Target: HTH crp-type domain-containing protein

Target sequence: MLDALSFKIHWFSLLLQVMGTQSVEGRLGILLLGLGTAYGAETEDGLLIRYTFTQSDLAKMIGVSRQWVNNALGQFQKKGALSIVKGRFLIRNKKILKESLGPVD

Starting minibinder sequence: SELAALSAPVDFFKEVVGAIDLSDEKTKKKAMKAAKMMKKELDKLEKELGDEMSEEEKQLAKKMRKKLDAIVKKIKKN

Computed backbone of the complex, before any changes:
Amino acid sequence: MLDALSFKIHWFSLLLQVMGTQSVEGRLGILLLGLGTAYGAETEDGLLIRYTFTQSDLAKMIGVSRQWVNNALGQFQKKGALSIVKGRFLIRNKKILKESLGPVD
Amino acid sequence: SELAALSAPVDFFKEVVGAIDLSDEKTKKKAMKAAKMMKKELDKLEKELGDEMSEEEKQLAKKMRKKLDAIVKKIKKN
């Protein structure tokens, strides 16, 4: 029914719903970490997510506005957690993303 | 292949489970439901391929099932 990308986005969306009480920043952090795990390729500069996801796609997955995603991505970039290279996310520092999740327990 | 397409969602699910509060009962129930749905999807895809599964596909399916079993154990542990 869905093409391969739509199939994966459907599953990512469903899985993010189980995040429960995580902050919106935390949801974005775990989404980026998970996409890095699923689609990442190691490079000299960091972990490059090989698929292009629009900010609108990310917003739908997290359940927030596109503007909220834009602002949160900006904050992660300022912290050095990630860059955007030719429309793809490059995770530069996973530790900073993990800190956005808060205590794991 | 469709089987291979499930690999990224399984890896993503592992990351999600590691990040969520499994002591919260609603979160735990949702995580278990998602795990069962993914196992069911894997079963469906394996059945559709049947005897025509390549050795590479067999190893991938085995790896995914092992990952899903480990996720289920982690969810139940809490």

Every structure and binding verdict here comes from computation, not from experiment.

## Mutant 1

The variant with binder substitutions P9→A and I20→L is predicted to be far less able to bind than the baseline, the best design so far, which here is the starting sequence. Binder P9, in helix 1, rests against target K8, W11 and F12, and loop residue I20 meets target M19. The mutant has no reliable placement on the target. Losing the proline ring may loosen the fit against the two aromatics, but the substitutions cannot be separated, and neither is kept.

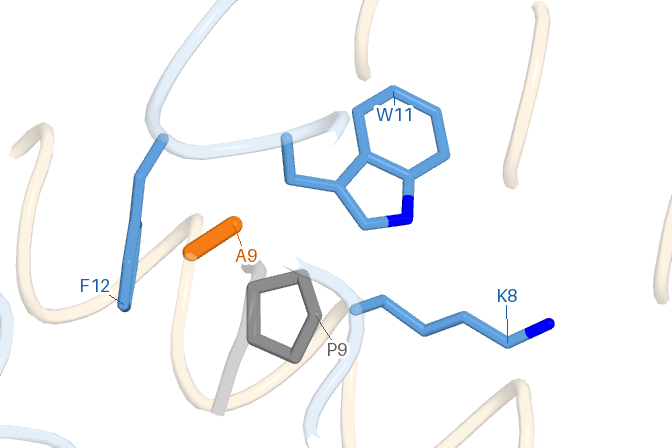
Binder P9→A, with the old side chain in gray, the new one in orange and target K8, W11 and F12 in blue. Each close-up shows one of several predicted models, with close polar atoms joined by dashes; only those that persist from model to model count as bonds in the text.

## Mutant 2

F13→I with K30→W: probably a much worse binder, by prediction. In the baseline, F13 in helix 1 touches target L15, and K30 in helix 2 touches target V18. Both replacements are hydrophobic, like those partners, yet no dependable bound arrangement emerges. Branching at 13 or bulk at 30 may be a poor fit. The baseline stands.

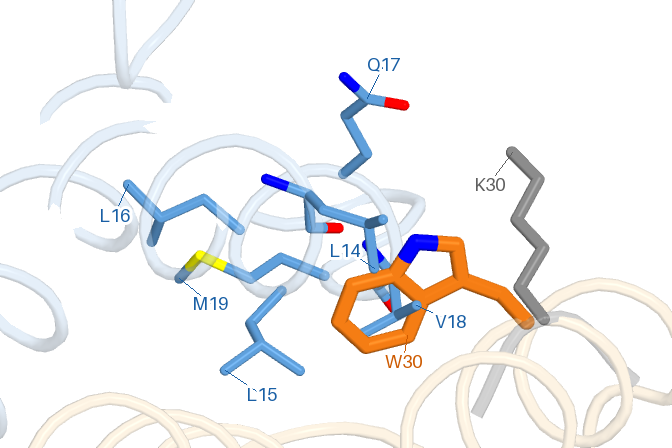
Binder K30→W, overlaid on the earlier design's pose, beside target L14 through M19.

## Mutant 3

For F13→L with M37→Y, predicted binding deteriorates relative to the baseline. Binder position 13 trades target L15 for W11. In helix 2, Y37 keeps the methionine's partners, target W11 and L14, and adds F7 and H10. Elsewhere, binder A5, A19 and I20 lose target F7, I30 and M19, respectively. The new local packing may come at the cost of seating helix 1, and the pair is dropped.

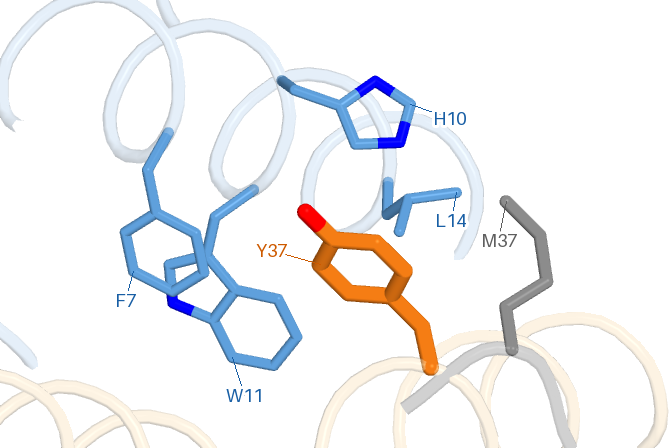
Binder M37→Y with target F7, H10, W11 and L14.

## Mutant 4

The computed binding outcome for A19→Y with D21→N, against the baseline, is a gain. Near the end of helix 1, A19 reaches only target I30, whereas Y19 lies against target L33, K98 and L101. An aromatic ring suits two leucines and the aliphatic stem of a lysine. Loop position 21 has no stable target contact before or after, so the tyrosine is the likelier cause, though it is not tested alone. Binder M38 loses target L15. Both substitutions enter the baseline.

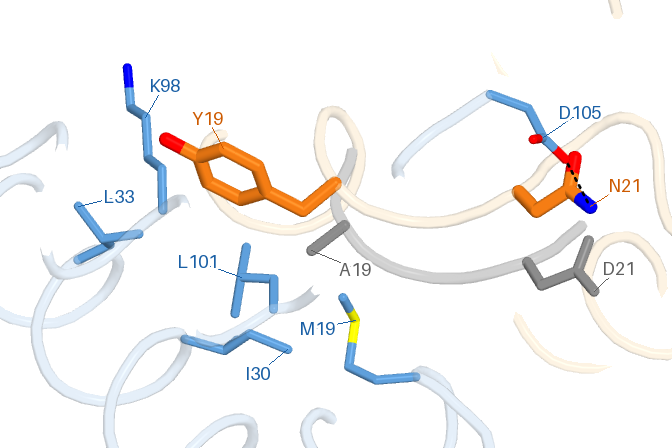
Binder A19→Y and D21→N with target M19, I30, L33, K98, L101 and D105.

## Mutant 5

The A5→I and A8→L variant is expected to be much less able to bind. In helix 1, position 5 moves from target F7 to A4 and K8, while position 8 leaves target Y39 and only grazes K8 and A38. Binder M38 regains target L15, but binder D11, F12 and V16 lose target A38, L35 and I30, respectively. The small alanines plausibly let the helix lie close to the target, and both stay.

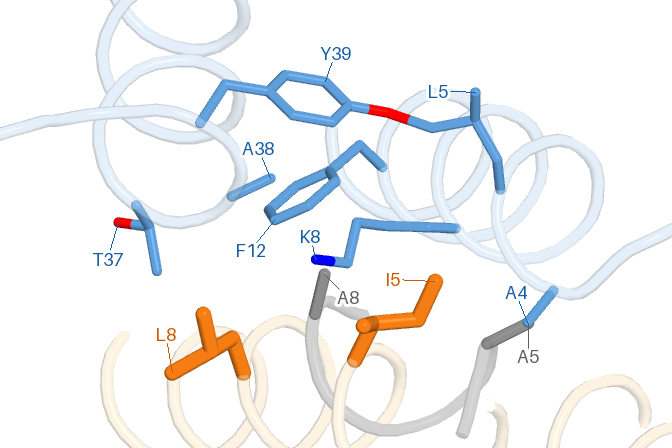
Binder A8→L and A5→I among target residues including A4, K8, A38 and Y39.

## Mutant 6

F12→Y with M37→Q: a far worse binder is predicted. Binder F12, in the middle of helix 1, is surrounded by target F12, L15, L16, L31, G34 and L35, and binder M37 covers target W11 and L14. The mutant cannot be placed with confidence. Each substitution brings a polar group to a nonpolar surface, where it may lack a hydrogen-bond partner, so either could be responsible. Neither carries forward.

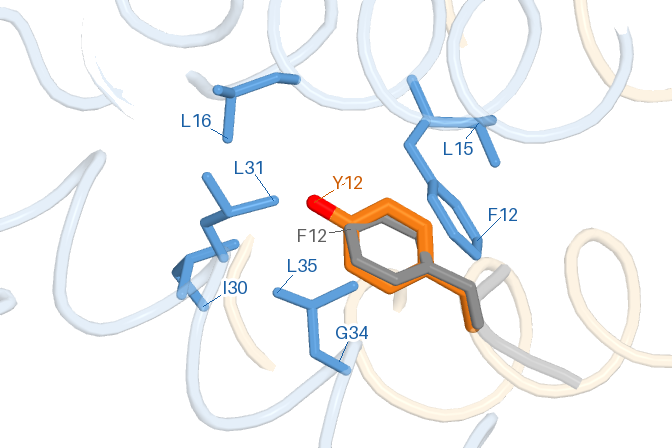
Binder F12→Y with target F12, L15, L16, I30, L31, G34 and L35.

## Mutant 7

With E15→I alone, modelled binding weakens relative to the baseline. E15, in helix 1, sits against target G34 and T37 and hydrogen-bonds to T37. The isoleucine side chain cannot make that bond and contacts target I30 instead. Binder F12 gains target I30 but loses L35, while binder D11 loses target A38 and binder Y19 loses target L33. The hydrogen bond seems to help position the helix. E15 is retained.

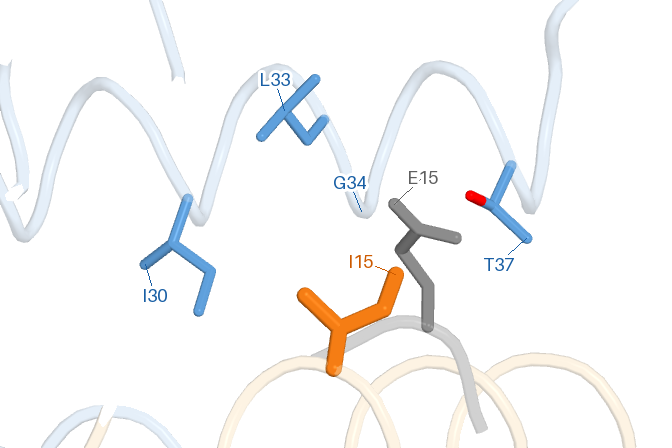
Binder E15→I with target I30, L33, G34 and T37.

## Mutant 8

The predicted binding outcome for A8→Y with E41→D is a large loss against the baseline. Binder A8 faces target Y39, and E41 in helix 2 lies along target F7 and W11. No trustworthy complex results, so the new contacts are unknown. Tyrosine may crowd position 8, or aspartate may be too short to reach the aromatic rings. The baseline is unchanged.

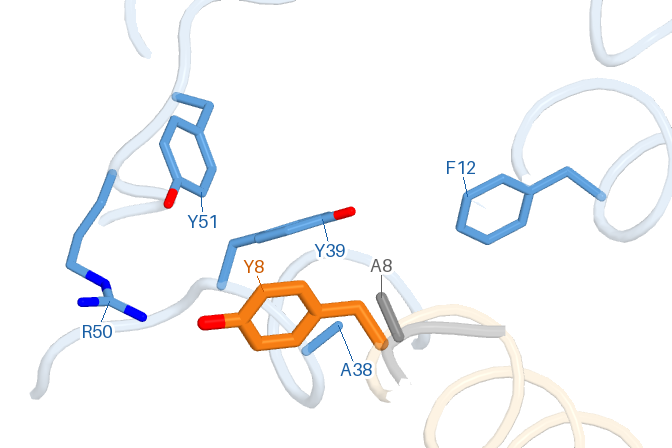
Binder A8→Y with target F12, A38, Y39, R50 and Y51.

## Mutant 9

The D11→N and E41→I variant is computed to be less able to bind. In helix 1, N11 touches target A38 just as D11 does. Binder I41 holds target W11 but gives up F7, and nearby M37 loses target L14. The contacts suggest that a branched residue fits helix 2 less well here, although removing the charge at 11 could also matter. Both are set aside.

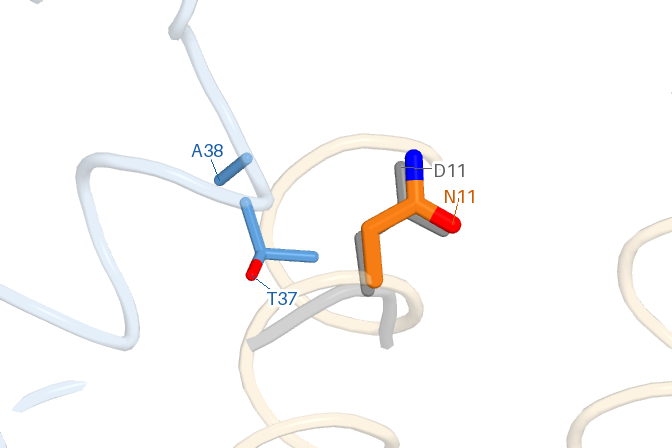
Binder D11→N with target T37 and A38.

## Mutant 10

E2→H: probably a better binder, as modelled. At the start of helix 1, E2 only brushes target L2 and F7, while H2 settles against target F7. A largely neutral ring is plausibly a better neighbour for phenylalanine than a carboxylate is. As the only change, it earns the credit and joins the baseline.

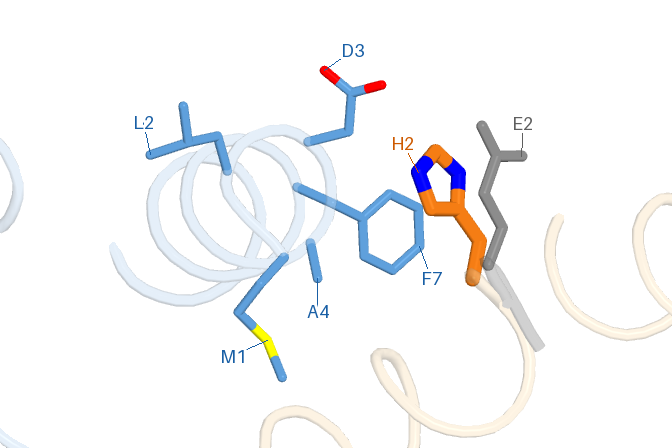
Binder E2→H with target M1, L2, D3, A4 and F7.

## Mutant 11

For L6→A, predicted binding deteriorates sharply from the baseline. Binder L6, in helix 1, spans target F7 and W11, and with alanine there the binder finds no convincing position. This single change suggests that the leucine's hydrophobic bulk is needed against the two rings. L6 stays.

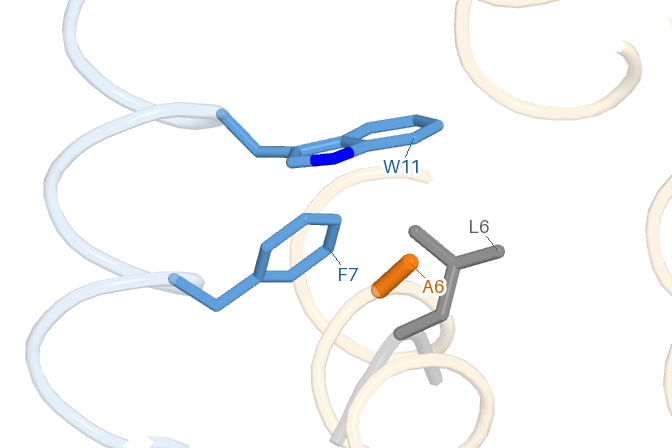
Binder L6→A with target F7 and W11.

## Mutant 12

The computed binding outcome for H2→M with E41→Q, compared with the baseline, is a wash. Binder M2 keeps target F7, and Q41 keeps target F7 and W11. Glutamine has the reach of glutamate without its charge, so shape may matter more than charge at 41, unless the two substitutions offset each other. The baseline keeps H2 and E41.

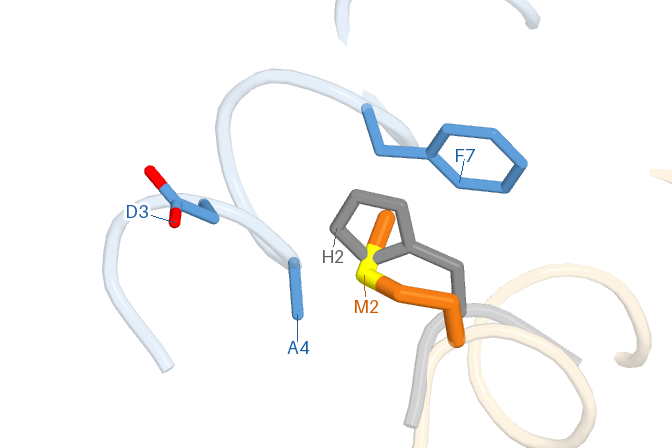
Binder H2→M with target D3, A4 and F7.

## Mutant 13

The A5→I and M38→S variant is predicted to bind far less well. In the baseline, A5 touches target F7 and K8, and M38 in helix 2 touches target W11 and L15. The mutant's placement is too uncertain to read. Serine could leave a hydrophobic patch uncovered, and A5→I also features in the large loss of mutant 5, but neither is isolated. Both are discarded.

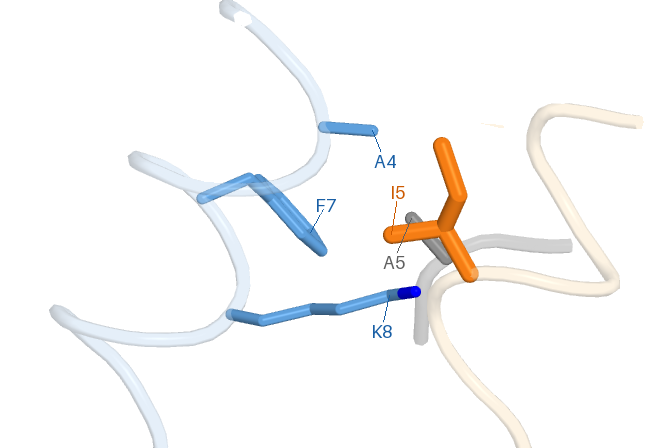
Binder A5→I, overlaid on the earlier design's pose, with target A4, F7 and K8.

## Mutant 14

H2→E with Y19→F: expected to be a much worse binder. The restored glutamate makes only glancing contact with target F7, undoing the gain of mutant 10. Binder F19 retains the tyrosine's partners, target I30, L33, K98 and L101. The size of the loss hints that the hydroxyl also contributes, but the contacts do not show how. H2 and Y19 remain.

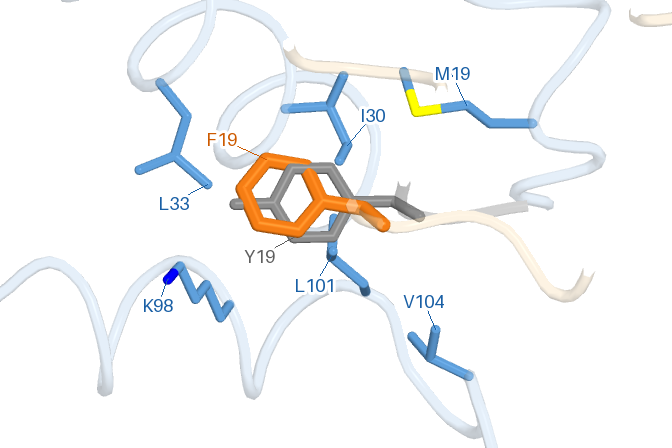
Binder Y19→F with target M19, I30, L33, K98, L101 and V104.

## Mutant 15

For D11→Y with F13→W, modelled binding declines relative to the baseline. Binder Y11 leaves target A38 and merely skims T37. Binder W13 meets target L15 as the phenylalanine does, and K30 picks up target V18. Neither larger ring finds a firm new partner, so the added bulk appears to offer little. The pair is not kept.

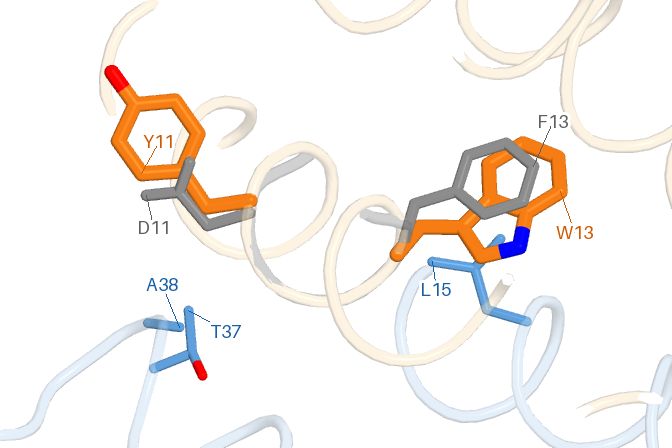
Binder D11→Y and F13→W with target L15, T37 and A38.

## Mutant 16

The predicted binding outcome for H2→M with I20→A is a gain over the baseline. Binder M2 extends beyond target F7 to D3 and A4. In the loop, A20 exchanges the isoleucine's packing on target M19 for light touches on V18, M19 and D105. Binder V16 and K30 both gain target V18, while E15 loses its packing against target T37 but keeps the hydrogen bond. Since H2→M brings no net gain in mutant 12, the smaller loop residue may help the binder settle, alone or together with the methionine. Both carry forward.

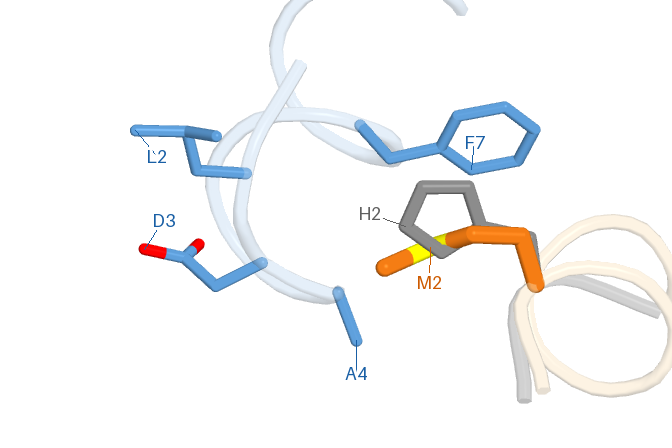
Binder H2→M with target L2, D3, A4 and F7.

## Mutant 17

F12→L with E15→I: probably a far worse binder, by computation. Binder F12 nestles among target F12, L15, L16, L31 and G34, and E15 touches target L33 and G34 while hydrogen-bonding to T37. The mutant yields no credible bound arrangement. E15→I is already unfavorable in mutant 7, on an earlier baseline, and the steeper loss here suggests that leucine also underfills the pocket. Neither is adopted.

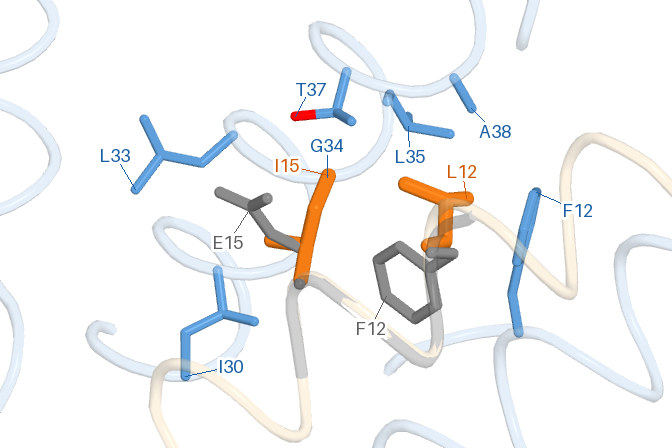
Binder F12→L and E15→I, overlaid on the earlier design's pose, with target F12, I30, L33, G34, L35, T37 and A38.

## Final design

The best design is mutant 16, which differs from the start by E2→M, A19→Y, I20→A and D21→N. It is predicted to bind far better than the starting design, with a confidently modelled interface.

Final sequence: SMLAALSAPVDFFKEVVGYANLSDEKTKKKAMKAAKMMKKELDKLEKELGDEMSEEEKQLAKKMRKKLDAIVKKIKKN

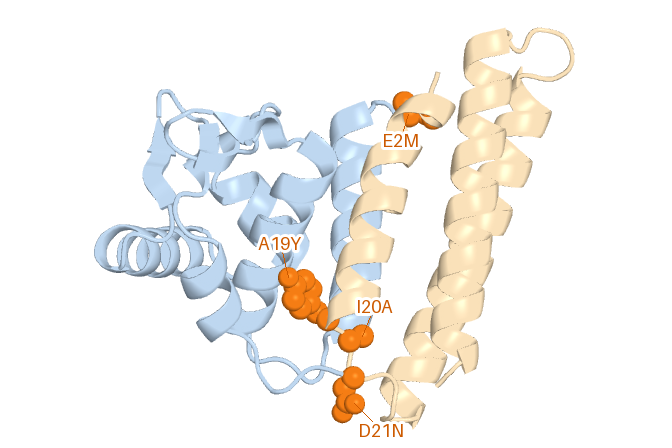
The whole final complex, with the target in pale blue, the binder in pale orange and side chains that differ from the start as orange spheres.

## What the target wants

The predictions favor a mostly hydrophobic face on helix 1, supported by helix 2. At its core are leucine at binder position 6, against target F7 and W11, and phenylalanine at 12, in the pocket around target L15, L16 and L31. Binder P9, F13, M37 and M38 add nonpolar cover over target W11, F12, L14 and L15, though the evidence for these and for binder F12 comes from paired substitutions.

Toward the edges, the predictions favor methionine or histidine at 2 against target F7, and tyrosine at 19 against target L33, K98 and L101. Glutamate at 15 supplies the hydrogen bond to target T37, and glutamate or glutamine at 41 reaches both target F7 and W11. Alanine suits 20 in combination with M2, and in the final design the backbone of binder L22 hydrogen-bonds to target D105.

The clearest changes to avoid are shrinking binder L6 to alanine and replacing E15 with isoleucine. Paired substitutions also argue against bulk at 5, 8 and 11, polar groups at 12, 37 and 38, leucine at 12, and short or branched side chains at 41.